# Reading the Interface Between an Antibody Fv and a Burkholderiaceae Exported Protein

The starting design was an antibody Fv, made of heavy chain (HC) and light chain (LC) variable domains, modelled against strands and adjoining loops of an exported protein from Burkholderiaceae. All structures and binding effects described here were computed, and none was measured.

Target sequence: MKTCFRAVVVSCAMATIAMPALAGGDMPGMNAGGATMSASNATLTDAEVKAIDAGRRLVTLKHGALDNIGMPPMTMAFKAGDAAMIPPLHVGDKVRVRVENVNGTLTIVKLVKRP

Starting design: VH: EVQLVESGGGLVQPGGSLRLSCAASGFTFDNYRMNWVRQAPGKGLEWVGEIISLLGLYTTHYAESVKGRFTISRDDSKNSLYLQMNSLKTEDTAVYYCARIGLKWINGILRMTEPGPWGQGTTVTVSS VL: DIVMTQTPLSLSVTPGQPASISCKSSQSLQFKPNLNYLNWVLQKPGQSPQRLIYEASNRASGVPDRFSGSGSGTDFTLKISRVEAEDVGVYYCMQILWPTTFGQGTKLEIK

This is the structural model for those sequences.
């Protein structure tokens, strides 16, 4: 049985798929956190939707400063905290968002579209 | 001790591909944004791209000169950073460094910290 | 991208004399009060780059106290109070706000 070389090679080739598959992107309990987000409108950050991956619940935002997590303006992908946030979004949309660290994943916990 | 060791450089014809590796040790690799930086012969330092930690969903960004041709990845279980270079051009000839620039997640907040030491680099030569 | 401009591009200094290098950014590197996303790096002849200053003014581990950084916002300065022969090399400022960019470098030589 010398197929271990082939299995190892196949496994090594598949290791290049170690592209970050953030399979832990599903966030339990996000709805519970959303209710507290209305306490401060000053914590929303302007952003523009640059990409949407509905299957992974990811939204790429060109965002202003996210002061609550110490993040300066940049473009970055975030998990959508509620799957319902995704269907109304289109690339190019202007939004206001709140991003929080929810169980080790940066998550959009509030999203409001702007005209 | 913090160490970064680059490898995988070599001589390649234009249009070819190479995969660079960076082995990290002596720090909690998972928490850091990691970077590739290159230096063409006789030139200054040029940023190539970055990959953010898992907290930032391993988001990548690239210099315009390499976008679409280079792909950065990381394997936190192996403390390793990678640069896949495709469609290589002669202007990609450089010493390539991986770099820990000093941005780290601490208690869910992104903080500046002391940067890591640089490695020795690995040389990529793209020539007919 | 944030453009980093260093002046001068080269310096020739008598040993024991001070040296000063300016770095200007096209945008503010200050995210919060007293937090500037600016590092300095030295590359000695034939060597890899080495860390020097981080957060505009903090010396990295092992860096002699004759090196100091100052400035905020868009204007930053690296000073060497008394240049020594081992200080020869190219000095780069780099901003790490986003995305990372480098100045052109300042070559320091001994006269």
């Amino acid at each position: 049985m010398k197929t271990c070389f082939r299995a190892v090679v196949v496994s090594c080739a598949m290791a290049t798929i170690a592209m970050p598959a953030l399979a832990g992107g599903d966030m339990p309990g996000m709805n519970a956190g959303g209710a507290t987000m209305s306490a401060s409108n000053a914590t929303l950050t302007d952003a523009e939707v640059k990409a949407i991956d509905a299957g992974r619940r990811l939204v790429t935002l060109k965002h202003g400063a996210l002061d609550n997590i110490g993040m300066p303006p940049m473009t970055m992908a975030f998990k959508a905290g509620d799957a319902a946030m995704i269907p109304p979004l289109h690339v190019g949309d202007k939004v206001r968002v709140r991003v929080e660290n929810v169980n080790g994943t940066l998550t959009i916990v509030k999203l409001v579209k702007r005209p | 001790e913090v160490q970064l060791v680059e490898s995988g450089g070599g001589l390649v014809q234009p249009g070819g591909s190479l995969r660079l590796s960076c082995a990290a040790s002596g720090f909690t690799f998972d928490n850091y944004r990691m970077n590739w930086v290159r230096q063409a012969p006789g030139k200054g330092l040029e940023w190539v791209g970055e990959i953010i930690s898992l907290l930032g969903l391993y988001t990548t960004h690239y210099a315009e000169s390499v976008k679409g041709r280079f792909t950065i990845s990381r394997d936190d279980s192996k403390n390793s950073l990678y640069l896949q270079m495709n469609s290589l051009k002669t202007e990609d000839t450089a010493v390539y460094y991986c770099a820990r620039i000093g941005l780290k997640w601490i208690n869910g907040i992104l903080r500046m910290t002391e940067p890591g030491p640089w490695g020795q680099g690995t040389t990529v030569t793209v020539s007919s | 991208d944030i453009v980093m401009t260093q002046t001068p591009l080269s310096l020739s200094v008598t040993p024991g004399q001070p040296a000063s290098i300016s770095c200007k950014s096209s945008q503010s590197l200050q995210f919060k009060p007293n937090l500037n996303y600016l590092n300095w790096v030295l590359q000695k002849p034939g060597q890899s780059p080495q860390r020097l200053i981080y957060e505009a003014s903090n010396r990295a581990s092992g860096v002699p106290d004759r090196f100091s950084g100052s400035g905020s916002g868009t204007d930053f300065t690296l000073k060497i109070s008394r240049v020594e022969a081992e200080d020869v090399g190219v000095y780069y400022c780099m901003q790490i706000l986003w995305p990372t960019t480098f100045g052109q470098g300042t070559k320091l030589e001994i006269k």

Residues were numbered sequentially along each chain. In CDR-H2, HC L55 lay against target G104, T105 and L106, sharing a backbone hydrogen bond with L106. HC L57 met target A77 and F78, HC T59 met target M76, and the framework residue HC H61 hydrogen-bonded to the backbone of target T75.

CDR-H3 gathered around target I69. HC W105 and I109 packed against it, the tryptophan also reaching target M71 and L106, while HC L110 bonded to it backbone to backbone. LC F31 covered target A65, G70, M71 and P72, LC L97 rested on target P72, and LC W98 lay over target M74 and T75. This design served as the first lead.

## 1. HC positions 50 and 108

The first mutant combined HC E to S at position 50 with G to P at position 108. The glutamate had grazed target M74, and the glycine target I69 and N101. The pair was computed to be neutral and was not kept.

HC S50 made no lasting contact, while HC P108 settled against target N101. Elsewhere, HC L57 left target A77 and F78, so gains and losses may have cancelled.

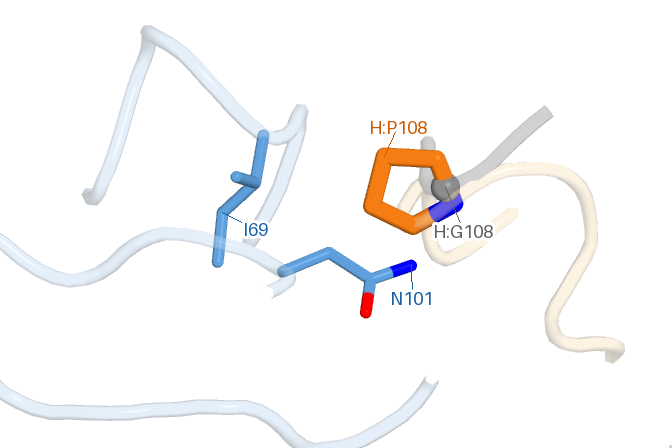
HC G to P at position 108 near target I69 and N101, with the old side chain gray, the new one orange and target residues blue. In every panel, a dashed line is a polar contact in that particular model; some don't hold up in repeat predictions, and the text doesn't count them.

## 2. HC position 54

HC L to E at position 54 replaced a leucine that had no consistent target contact. The mutant was level with the current lead by the score, and the leucine stayed.

The glutamate found no partner either, which probably explained why adding a charge mattered so little.

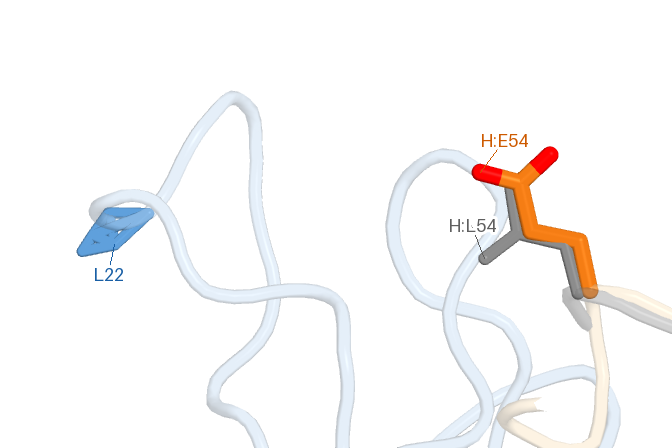
HC L to E at position 54, shown with target L22.

## 3. HC position 110 and LC position 31

HC L to W at position 110 came with LC F to W at position 31. The leucine had made the backbone bond to target I69, and the phenylalanine had covered target A65 and G70 through P72. Together they were predicted to destabilize the complex and were dropped.

The mutant could not be placed reliably on the target. The bulkier rings may have crowded the target loop, but neither could be blamed individually.

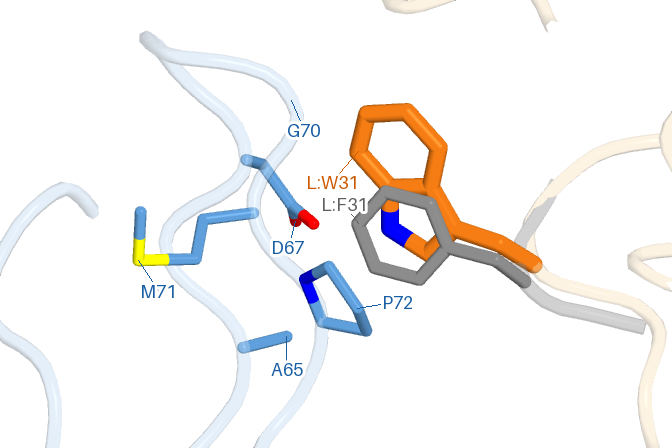
LC F to W at position 31, overlaid on the lead's pose beside target A65, D67, G70, M71 and P72.

## 4. HC positions 108 and 110

This mutant carried HC G to Y at position 108 and L to T at position 110. The glycine had brushed target I69 and N101, close to the leucine's backbone bond with I69. The combination was computed to be unfavorable, leaving the current lead in place.

No dependable arrangement emerged to explain the loss. Threonine has the same backbone bonding groups as leucine, so any harm at that position may have come through side-chain packing or loop shape.

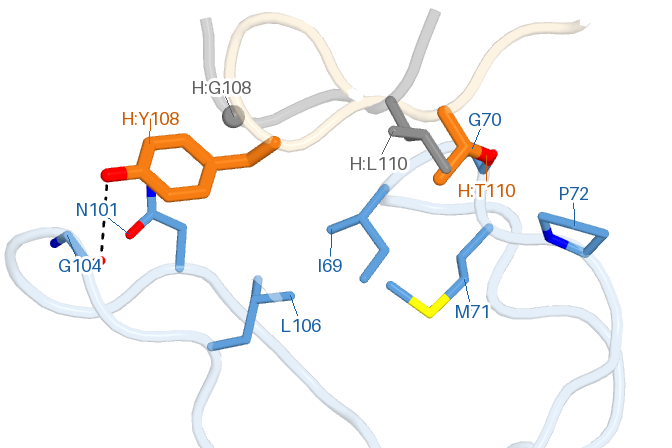
HC G to Y at position 108 and L to T at position 110, with target I69 through P72, N101, G104 and L106.

## 5. HC positions 109 and 110

HC I to F at position 109 and L to S at position 110 altered two partners of target I69, one touching through packing and the other through its backbone. By the score, the mutant was far inferior, and it was discarded.

Its position on the target was uncertain. Putting a rigid ring and a small polar group in place of two aliphatic side chains plausibly spoiled the fit around target I69, although their effects were not separated.

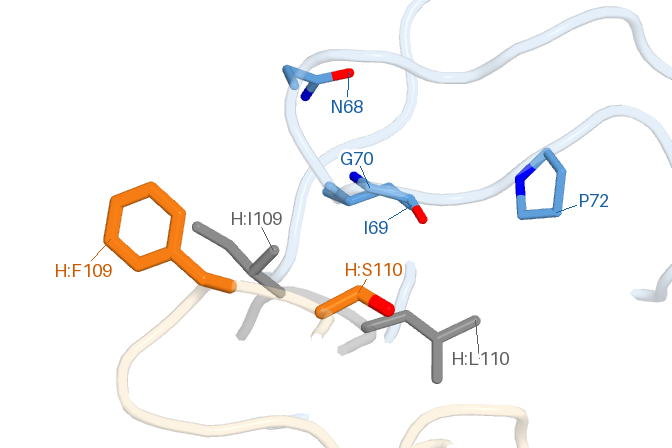
HC I to F at position 109 and L to S at position 110, overlaid on the lead's pose near target N68, I69, G70 and P72.

## 6. HC position 109 and LC position 37

HC I to V at position 109 was paired with LC Y to N at position 37. The isoleucine had pressed against target I69, while the tyrosine had lightly touched target G70 and P72. These mutations were predicted to destabilize the complex, and neither was retained.

The model gave no trustworthy contacts. Both replacements were smaller, so they may have left the target loop less well covered.

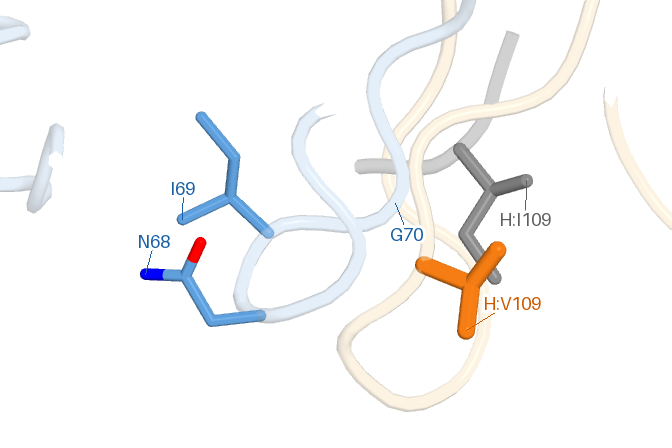
HC I to V at position 109 beside target N68, I69 and G70.

## 7. HC position 50

HC E to F at position 50 changed the glutamate at the edge of target M74. Predicted stability was essentially unchanged, and the current lead stood.

The phenylalanine packed against target M74, while LC F31 traded target G70 for P73. Aromatic rings often pair well with methionine, yet this added contact brought no evident benefit.

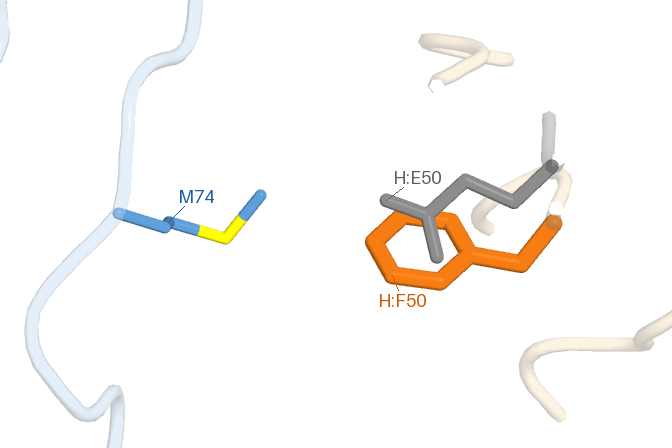
HC E to F at position 50 beside target M74.

## 8. HC position 106 and LC position 98

HC I to V at position 106 accompanied LC W to M at position 98. The isoleucine had no regular target partner, whereas the tryptophan had spanned target M74 and T75. The computed effect was neutral, and the pair was set aside.

HC V106 remained unengaged, and LC M98 kept only target M74. A flexible hydrophobic side chain apparently could stand in for the large ring.

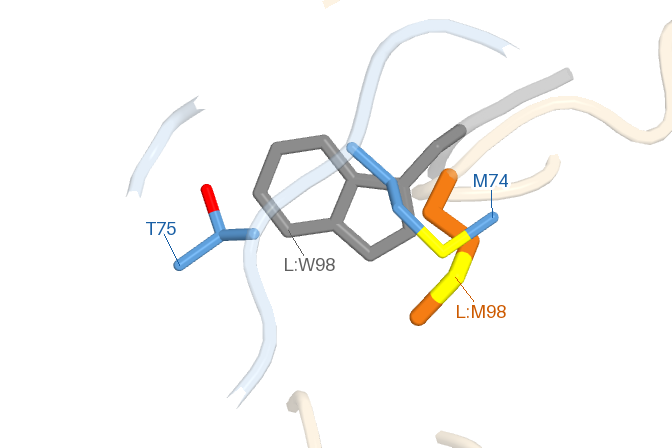
LC W to M at position 98 near target M74 and T75, with the lead overlaid on the mutant's pose.

## 9. HC position 110

HC L to I at position 110 exchanged the backbone partner of target I69 for its isomer. The score did not separate this mutant from the current lead, so leucine remained.

The backbone bond survived. HC H61 gained packing against target T75, and LC F31 moved from target G70, M71 and P72 to P73. This tolerance fitted a preference for an aliphatic residue at HC 110, though tryptophan, threonine and serine had each been tested only alongside another mutation.

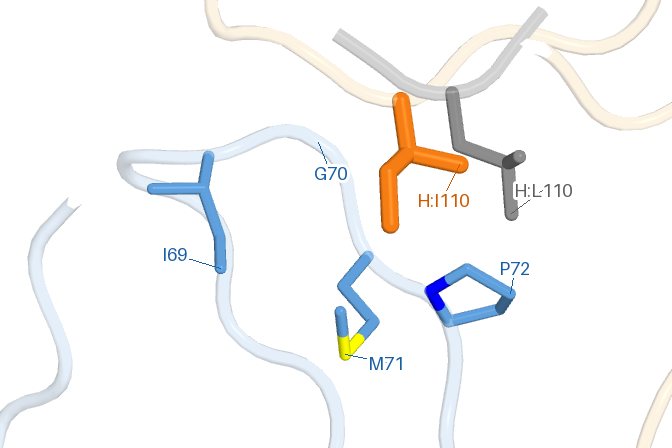
HC L to I at position 110 with target I69, G70, M71 and P72.

## 10. HC position 33 and LC position 97

HC R to K at position 33 was combined with LC L to Y at position 97. The arginine had made no persistent contact, and the leucine had rested on target P72. The pair was predicted to stabilize the complex, and this mutant became the current lead.

LC Y97 covered both target P72 and P73, while HC K33 stayed unengaged. The binder shifted, parting HC L57 from target A77 and LC F31 from target A65. Aromatic faces pack well against proline rings, which offered a likely explanation, but this comparison did not isolate the tyrosine.

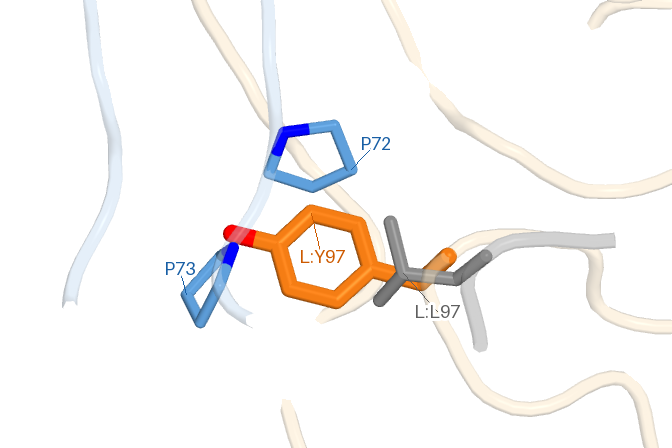
LC L to Y at position 97 beside target P72 and P73.

## 11. HC position 55

HC L to G at position 55 changed a residue that, in the current lead, touched target N101, G104, T105 and L106 and bonded to the L106 backbone. The mutation was computed to be highly unfavorable and was rejected.

No reliable binding geometry remained. Glycine offered no side chain to pack, and its flexibility probably also made the backbone bond harder to hold.

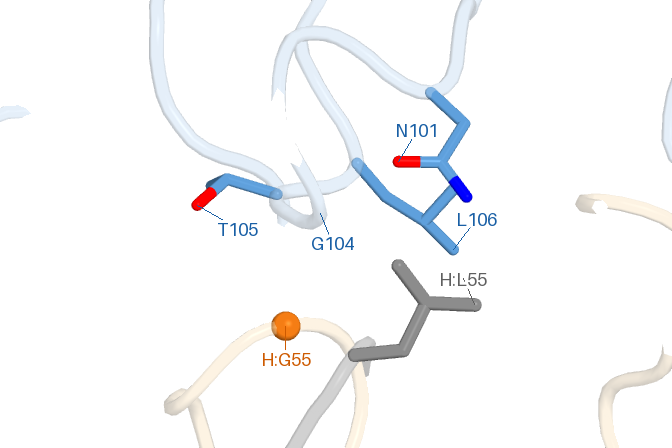
HC L to G at position 55 with target N101, G104, T105 and L106.

## 12. HC position 114

HC E to G at position 114 replaced a CDR-H3 residue without sustained target contact. The mutant proved inferior by the score and was not adopted.

The glycine was equally unengaged, but the binder moved. HC W105 gained target N101, HC L110 gained target M71, and HC M112 gained target P72. Meanwhile HC L55 lost target G104, T105 and its backbone bond to L106. The glutamate may have acted indirectly by supporting the shape of CDR-H3.

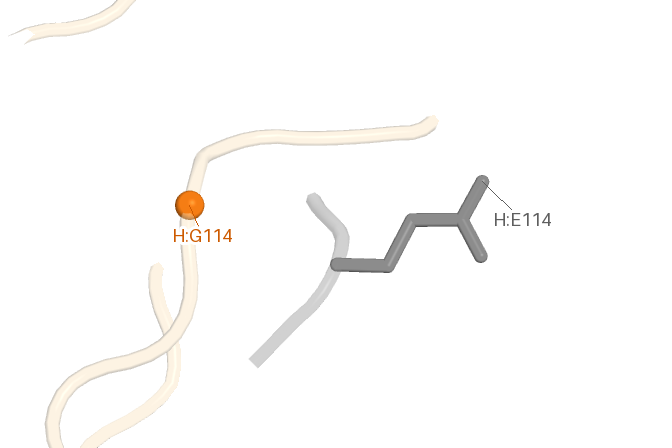
HC E to G at position 114, with the lead overlaid on the mutant's pose and no target residue near enough to draw.

## 13. HC position 114 and LC position 97

Here HC E to G at position 114 was joined by LC Y to L at position 97. The glutamate had lacked a target partner, and the tyrosine had covered target P72 and P73. The combination was predicted to destabilize the complex greatly, so both lead residues stayed.

The mutant could not be positioned with confidence. Because the loss exceeded that from the glycine alone, the comparison suggested that LC Y97 made a contribution of its own.

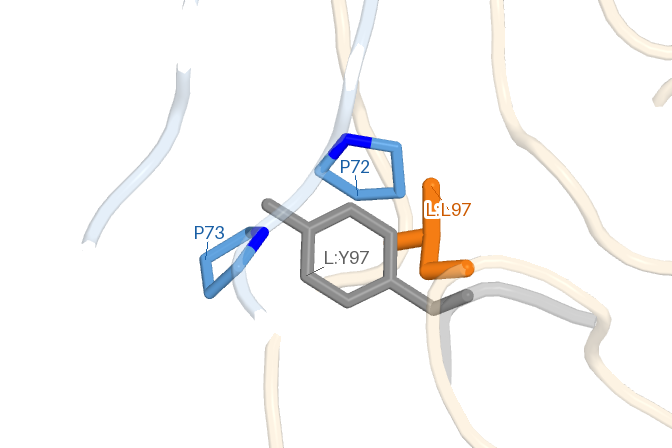
LC Y to L at position 97, overlaid on the lead's pose beside target P72 and P73.

## 14. HC position 59

HC T to N at position 59 altered the residue lying against target M76. This mutant was far superior by the score and became the current lead.

With a shift in pose, the asparagine kept target M76, added packing against A77 and hydrogen-bonded to the A77 backbone. An amide extends farther than threonine's hydroxyl, and that reach probably let it satisfy an exposed backbone group on the target strand.

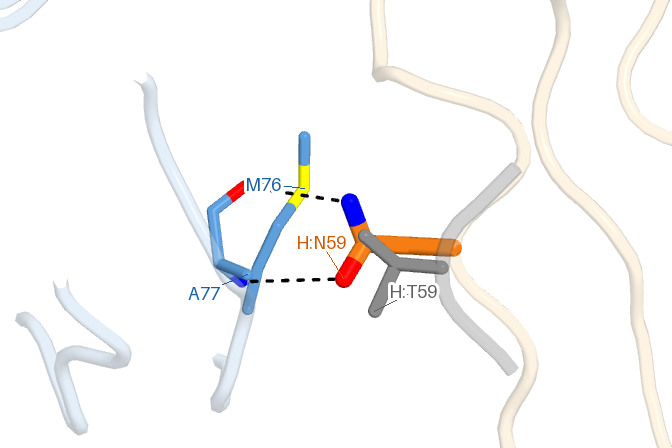
HC T to N at position 59 beside target M76 and A77.

## 15. HC position 114

HC E to G at position 114 was then tested in the lead carrying HC N59, where the glutamate still had no stable target contact. It was computed to be unfavorable, and the glutamate was kept.

The glycine found no partner, and HC L57 gained target F78. These contacts did not explain the loss, leaving an effect on loop shape as one possibility.

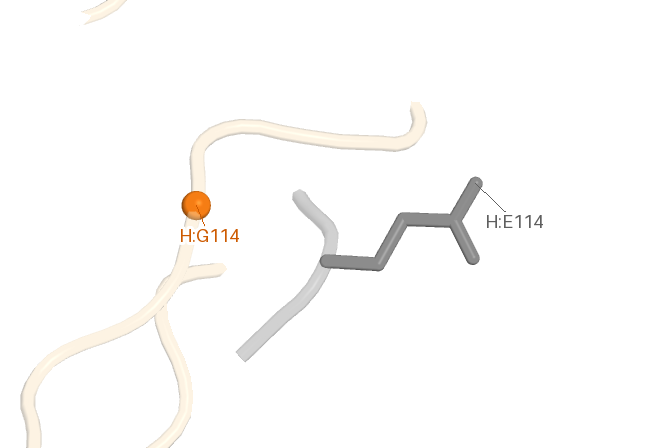
HC E to G at position 114, with the HC N59 lead overlaid on the mutant's pose and no target residue within drawing range.

## The final design and what the target favored

The best design was mutant 14, carrying HC R to K at position 33, HC T to N at position 59 and LC L to Y at position 97. It was far superior to the start by the score, and its interface was predicted with moderate confidence.

Final design: VH: EVQLVESGGGLVQPGGSLRLSCAASGFTFDNYKMNWVRQAPGKGLEWVGEIISLLGLYNTHYAESVKGRFTISRDDSKNSLYLQMNSLKTEDTAVYYCARIGLKWINGILRMTEPGPWGQGTTVTVSS VL: DIVMTQTPLSLSVTPGQPASISCKSSQSLQFKPNLNYLNWVLQKPGQSPQRLIYEASNRASGVPDRFSGSGSGTDFTLKISRVEAEDVGVYYCMQIYWPTTFGQGTKLEIK

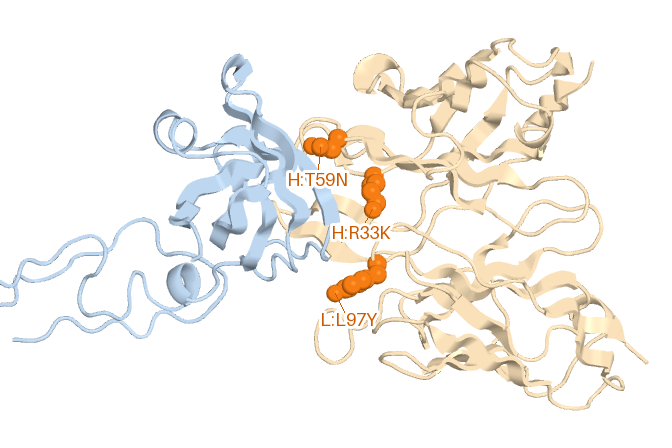
The final complex, with the target pale blue, the binder pale orange and side chains that differ from the start as orange spheres.

The predictions favored hydrogen bonds to the target backbone surrounded by hydrophobic packing. Along the strands, that meant asparagine at HC 59 for target A77 and leucine at HC 55 for target L106 and its neighbors. HC H61 bonded to target T75, HC I52 packed against target M76, and HC W105 bridged target M71 and L106, although these three were never varied.

At the target loop, the predictions favored tyrosine at LC 97 over P72 and P73. More tentatively, they favored isoleucine at HC 109 and leucine or isoleucine at HC 110 beside target I69, with LC F31 and Y37 around target G70 and P72. HC 50, HC 54 and LC 98 tolerated the replacements tried.

The predictions argued against glycine at HC 55 or HC 114, and against the paired changes in size or polarity that involved HC 109 or HC 110.